Biochemist: The target is an IrrE N-terminal-like domain-containing protein from Gammaproteobacteria: MIYIEGGTKTQRALSKELYYFCSQELAIKKQIDIDLKIQDIENAQAWTDHEGEGKFYIDIEKDLSSDQFITAFCHEMIHVIQHLRDKPISEKEAYQMESGLSEQFKLLNKN

The starting binder is a nanobody, numbered sequentially along its chain: QVQLVESGGGLVQAGGSLRLSCAASGFTSSNARMAWYRQAPGKEREWVAAIQLSNGDTRYADSVKGRFTISRDNAKNTVYLQMNSLKPEDTAVYYCNVKQPYGGRTYDDYWGQGTQVTVSA

Where does it sit?

Structural biologist: Across the target's strands, around W47, D49 and D59, with CDR3 reaching the helices that carry H75, Y95 and E98. The site is rich in acidic residues. All structures and binding changes here are computed, not measured.

Biochemist: Say we engineer R33S into CDR1. Gain, loss, or no real change in binding?

Structural biologist: A predicted loss. Arginine lies against target W47 and forms salt bridges with target D49 and D59. Serine has neither the reach nor the charge, and the mutant has no reliable pose.

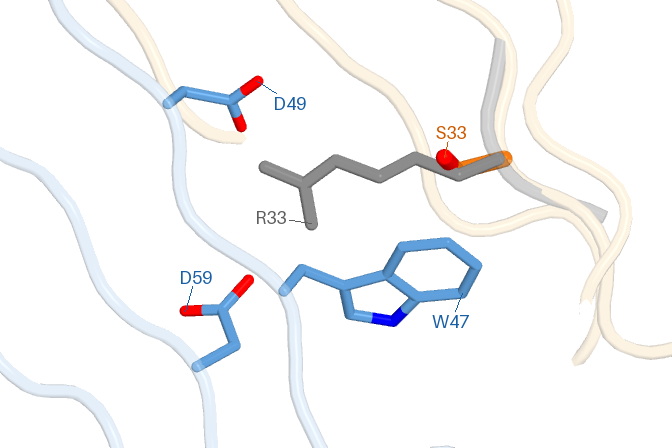
R33S overlaid on the baseline pose near target W47, D49 and D59, with the old side chain gray, the new one orange and target residues blue. Dashes in these pictures mark polar contacts in a single prediction; the text goes by what most predictions agree on, which may be fewer bonds.

Biochemist: Would ordering Y102E, G104R, R105W and T106G together in CDR3 give me a better binder?

Structural biologist: Yes, a better one is predicted, and it becomes the baseline. R105 hydrogen-bonded to target Q45 and H75 and paired with E98. Tryptophan instead nestles among target A44, L64, Q68, A72 and H75, while the new R104 takes over the E98 salt bridge. Binder G106 keeps a backbone bond to target Y95, which E102 only grazes. No single mutation can take the credit.

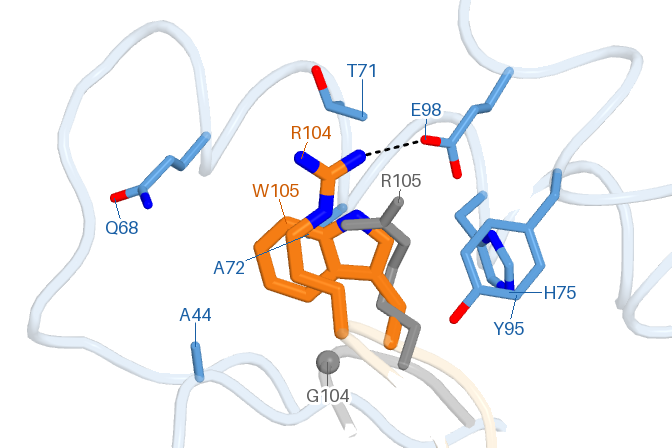
R105W and G104R beside target A44, Q68, A72, H75, Y95 and E98.

Biochemist: Is binding worse or better with Q52L and R59W in CDR2, plus G103R and W105M?

Structural biologist: Far worse, by prediction, with no dependable pose. The mutant gives up Q52's hydrogen bond to target W47, R59's salt bridges to target D35 and D59, and the ring at 105. It also crowds a side chain into 103, whose backbone bonded to target Q45. Any of these could contribute.

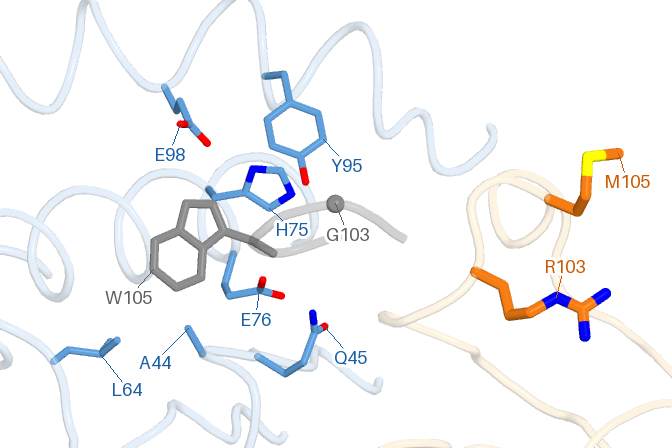
W105M and G103R overlaid on the baseline pose near target A44, Q45, L64, H75 and Y95.

Biochemist: Suppose we reverse a charge with R104E. Gain, loss, or no real change?

Structural biologist: No real change is predicted, so arginine stays. The salt bridge to target E98 and the backbone bond to target Q45 go, but the backbone bond to target Y95 survives. Positive charge here seems dispensable.

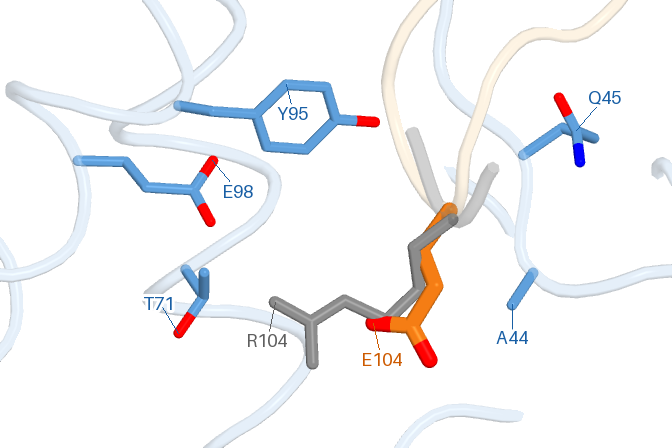
R104E near target Q45, Y95 and E98.

Biochemist: Would G103E give me a better binder than I have now?

Structural biologist: Yes, the prediction is better, and we keep it. Glycine's backbone bonded to target Q45, whereas glutamate only brushes Q45 and Y95. The notable change is nearby: binder W105 trades its backbone bond to target Y95 for one to A44, packs against A46 and hydrogen-bonds to E98. I infer that the loop seats its tryptophan better.

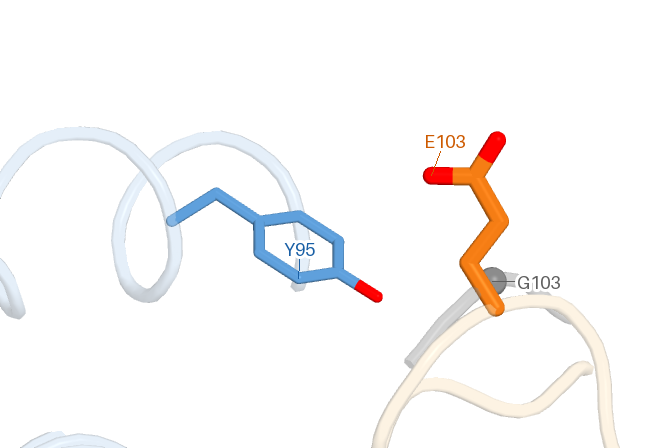
G103E beside target Y95.

Biochemist: Is binding worse or better with Q52Y, S54Y and T58R in CDR2, together with G106R?

Structural biologist: Predicted to be far worse, and no convincing pose emerges. Binder Q52 hydrogen-bonded to target W47, S54 to the backbone of target I41, and G106 to target Y95, while T58 hardly met target K37. Bulkier residues may crowd these close contacts, though I can't say which matters.

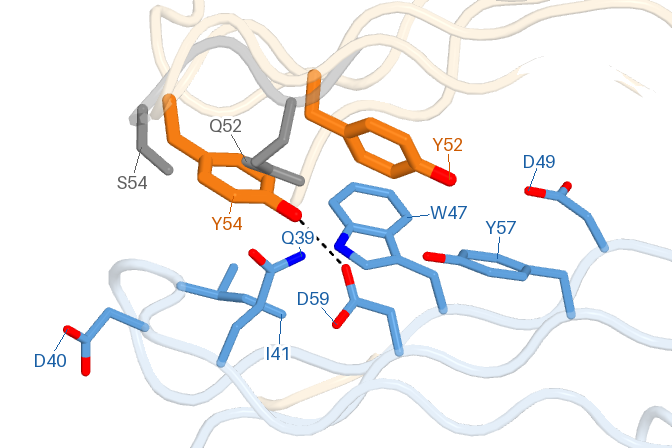
S54Y and Q52Y near target Q39, D40, I41 and W47.

Biochemist: Say we combine R33Y, E102Y, R104G and G106D. Gain, loss, or no real change?

Structural biologist: A large predicted loss, without a trustworthy pose. Tyrosine cannot replace R33's salt bridges to target D49 and D59, which fits the serine result. But 104 and 106, both backbone-bonded to target Y95, change too, as does the peripheral 102, so the cause is unresolved.

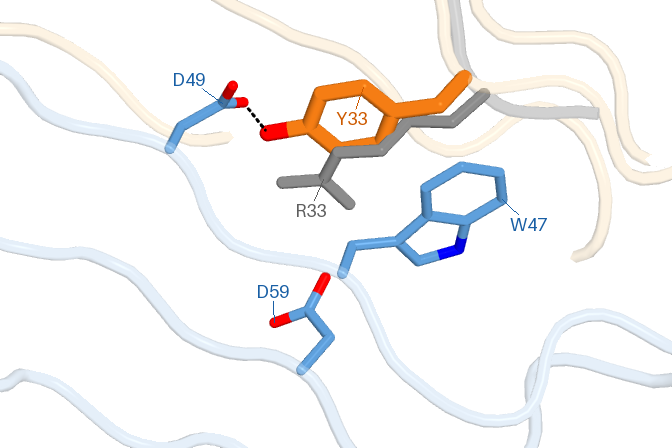
R33Y near target W47, D49 and D59.

Biochemist: Would ordering R104S get me a better binder?

Structural biologist: No, a far worse one is predicted. Arginine's backbone bonded to target Y95; serine rests against Y95 and bonds to target Q45 instead. Meanwhile, binder W105 loses its newly gained contacts with target A44, A46 and E98. Since glutamate was tolerated in the earlier baseline, side-chain length may support the loop more than charge does.

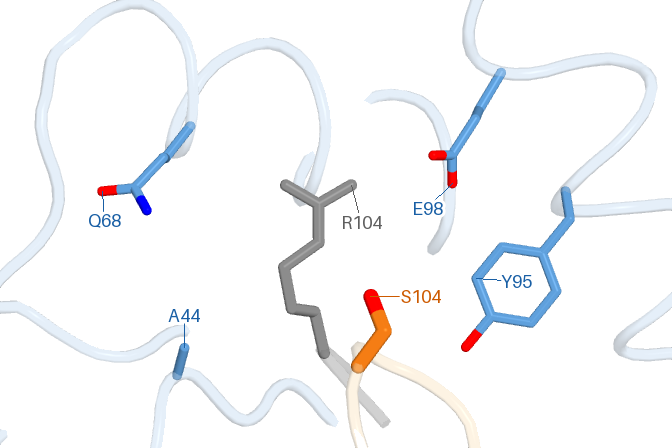
R104S near target A44, Q68, Y95 and E98.

Biochemist: Is binding worse or better with Y107R, further along CDR3?

Structural biologist: Neither; it is predicted to be about the same, so tyrosine stays. Both residues lie against target W47. Arginine adds salt bridges to target E76 and E91 and a hydrogen bond to the A46 backbone. Perhaps the cost of stripping water from those charges cancels the benefit.

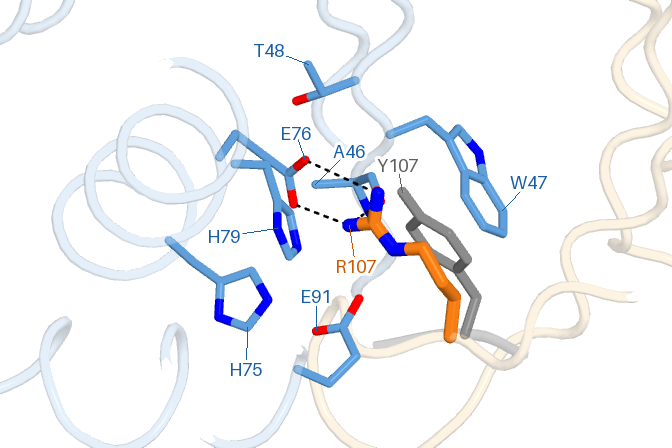
Y107R among target A46, W47, E76 and E91.

Biochemist: Say we put in K99Y, at the base of CDR3. Gain, loss, or no real change?

Structural biologist: A large loss is predicted, and the pose becomes uncertain. Lysine lays its chain against target W47 and pairs its charge with target D49. Tyrosine is neutral and broader, so it probably cannot do both jobs.

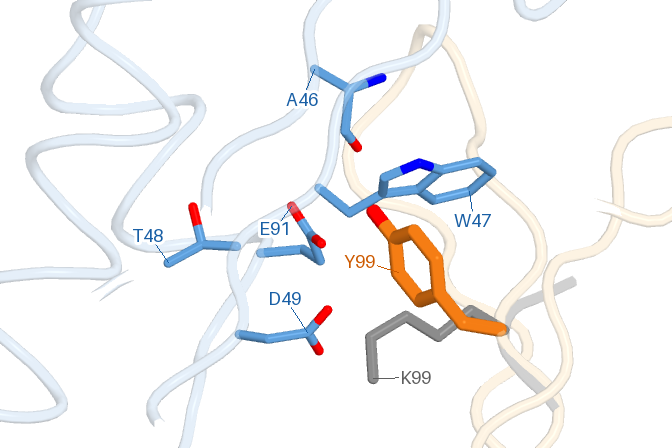
K99Y overlaid on the baseline pose near target W47, T48 and D49.

Biochemist: Would K99R give me a better binder?

Structural biologist: Yes, a far better one by prediction, and it is the new baseline. Arginine keeps lysine's contacts with target W47 and D49 and adds a hydrogen bond to the T48 backbone, although binder Y37 loses its bond to target D49. The guanidinium group offers more hydrogen-bond donors while preserving the charge, a plausible reason for the gain.

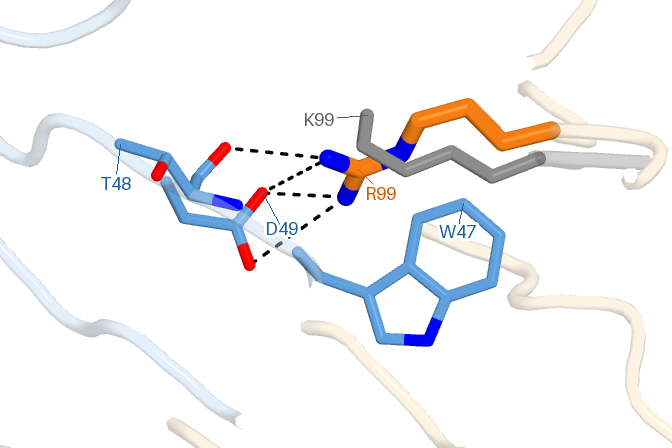
K99R beside target W47, T48 and D49.

Biochemist: Is binding worse or better with N31S in CDR1?

Structural biologist: Far worse, as modelled. Asparagine hydrogen-bonds to the backbone of target E42, while the shorter serine bonds to target N43 instead. Framework contacts around target E51 and Y57 also rearrange, so the original bond may help position the whole binder.

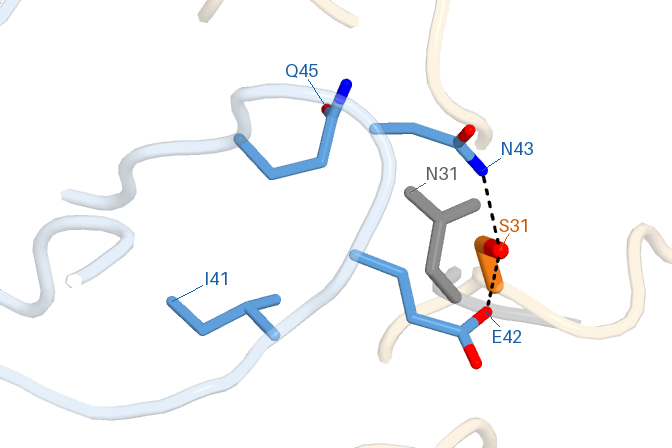
N31S near target I41, E42, N43 and Q45.

Biochemist: Suppose we engineer Q100I into CDR3. Gain, loss, or no real change?

Structural biologist: A large predicted loss, which direct contacts don't explain, since neither residue steadily touches the target. Elsewhere, binder R33 loses its salt bridge to target D59, and binder Q52 its packing against target I41. A beta-branched residue might distort the loop.

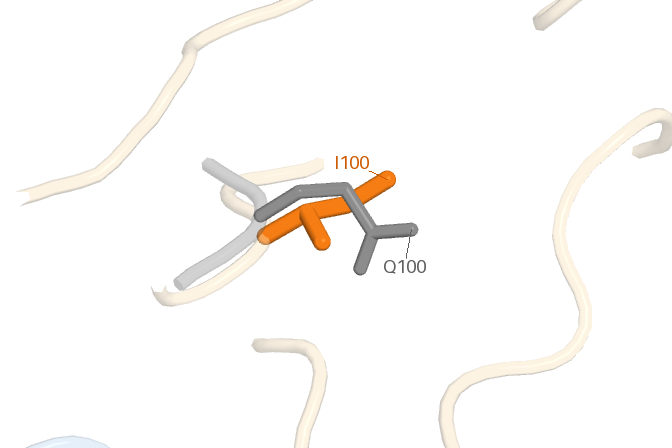
Q100I, with no target residue close enough to be drawn.

Biochemist: Would going back with E103G give me a better binder?

Structural biologist: No, the prediction is far worse. Both residues only skim target Q45 and Y95. With glycine, binder W105 recovers its old backbone bond to target Y95, while binder R33 loses target D59 and binder Q52 its bond to target W47. This agrees with the forward mutation and suggests glutamate acts through loop shape.

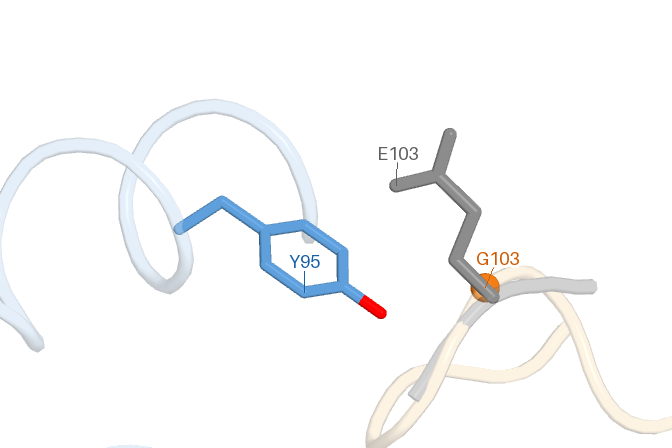
E103G beside target Y95.

Biochemist: Is binding worse or better with S30R and R33Y in CDR1, plus E103I and W105V?

Structural biologist: Far worse is the prediction, with no credible pose. Binder S30 hydrogen-bonded to target E42, R33 paired with two target aspartates, and E103 lay at the edge. Valine is also probably too small for W105's pocket between target A44 and H75. These effects can't be separated.

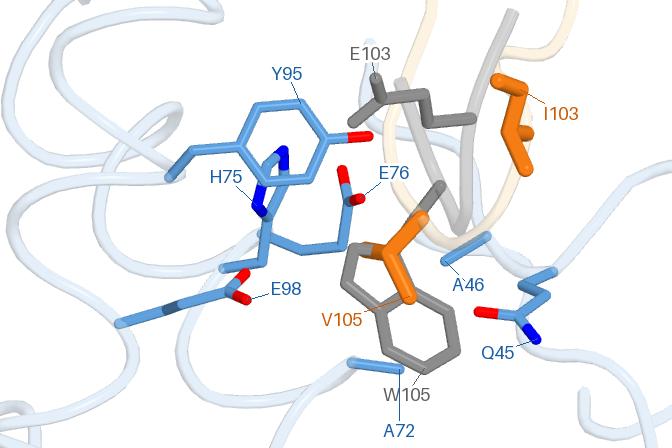
W105V and E103I near target Q45, A46, A72, H75 and Y95.

Biochemist: Say we make S29F in CDR1. Gain, loss, or no real change?

Structural biologist: A predicted loss. Neither residue makes a lasting target contact, but binder N31 loses its bond to target E42, and binder G106 its bond to target Q45. The bulky ring may shift CDR1, an indirect effect.

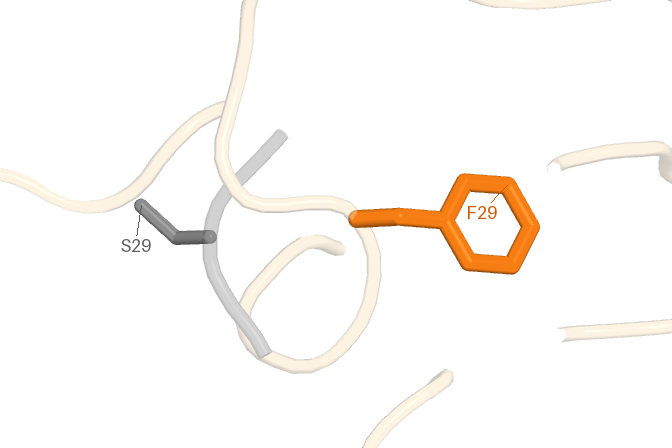
S29F with the old binder overlaid on the new pose and no target residue close enough to be drawn.

Biochemist: Would ordering G106D on its own give me a better binder?

Structural biologist: No, a worse one is predicted. The backbone bonds to target Q45 and Y95 persist, and aspartate adds packing against Y95, but its carboxylate lands near target E91. Charge repulsion is the likely cost.

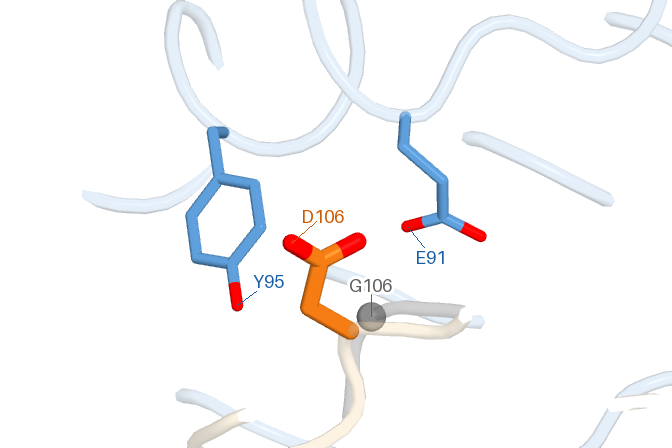
G106D beside target E91 and Y95.

Biochemist: Which design comes out best overall?

Structural biologist: The one carrying K99R, Y102E, G103E, G104R, R105W and T106G, all in CDR3. It has a confident modelled interface and is predicted to bind far better than the start. Its sequence is: QVQLVESGGGLVQAGGSLRLSCAASGFTSSNARMAWYRQAPGKEREWVAAIQLSNGDTRYADSVKGRFTISRDNAKNTVYLQMNSLKPEDTAVYYCNVRQPEERWGYDDYWGQGTQVTVSA

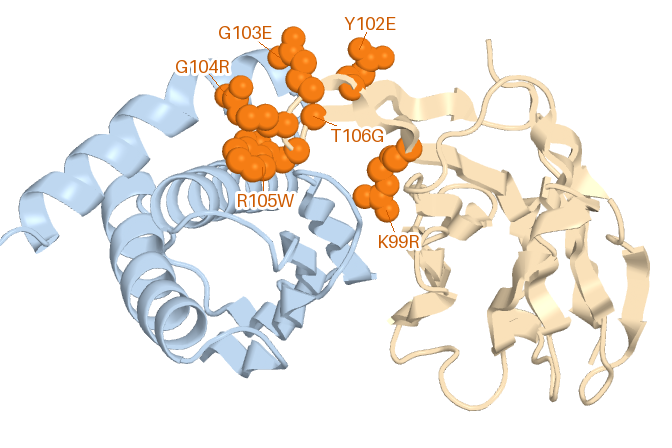
The final complex, with the target pale blue, the binder pale orange and side chains that differ from the start as orange spheres.

Biochemist: So what does this target want from a binder?

Structural biologist: The predictions favor arginines at binder 33 and 99, lying against target W47 and pairing with D49, with R33 also reaching target D59. They favor asparagine at binder 31 for the target E42 backbone. The best design also has tryptophan at 105, filling the pocket by target A44, A72 and H75, and keeps Q52, S54 and R59 against the target's strands and adjoining loop, though these were only changed in combination.

Around that tryptophan, the predictions favor glutamate over glycine at 103, a long side chain at 104 and glycine over aspartate at 106. They argue against removing the positive charge at 33 or 99, placing an acid beside target E91, or putting hydrophobic residues at 29 or 100, even though those positions make no steady contact. An acidic target doesn't reward every added salt bridge, either: arginine at 107 brings no predicted gain.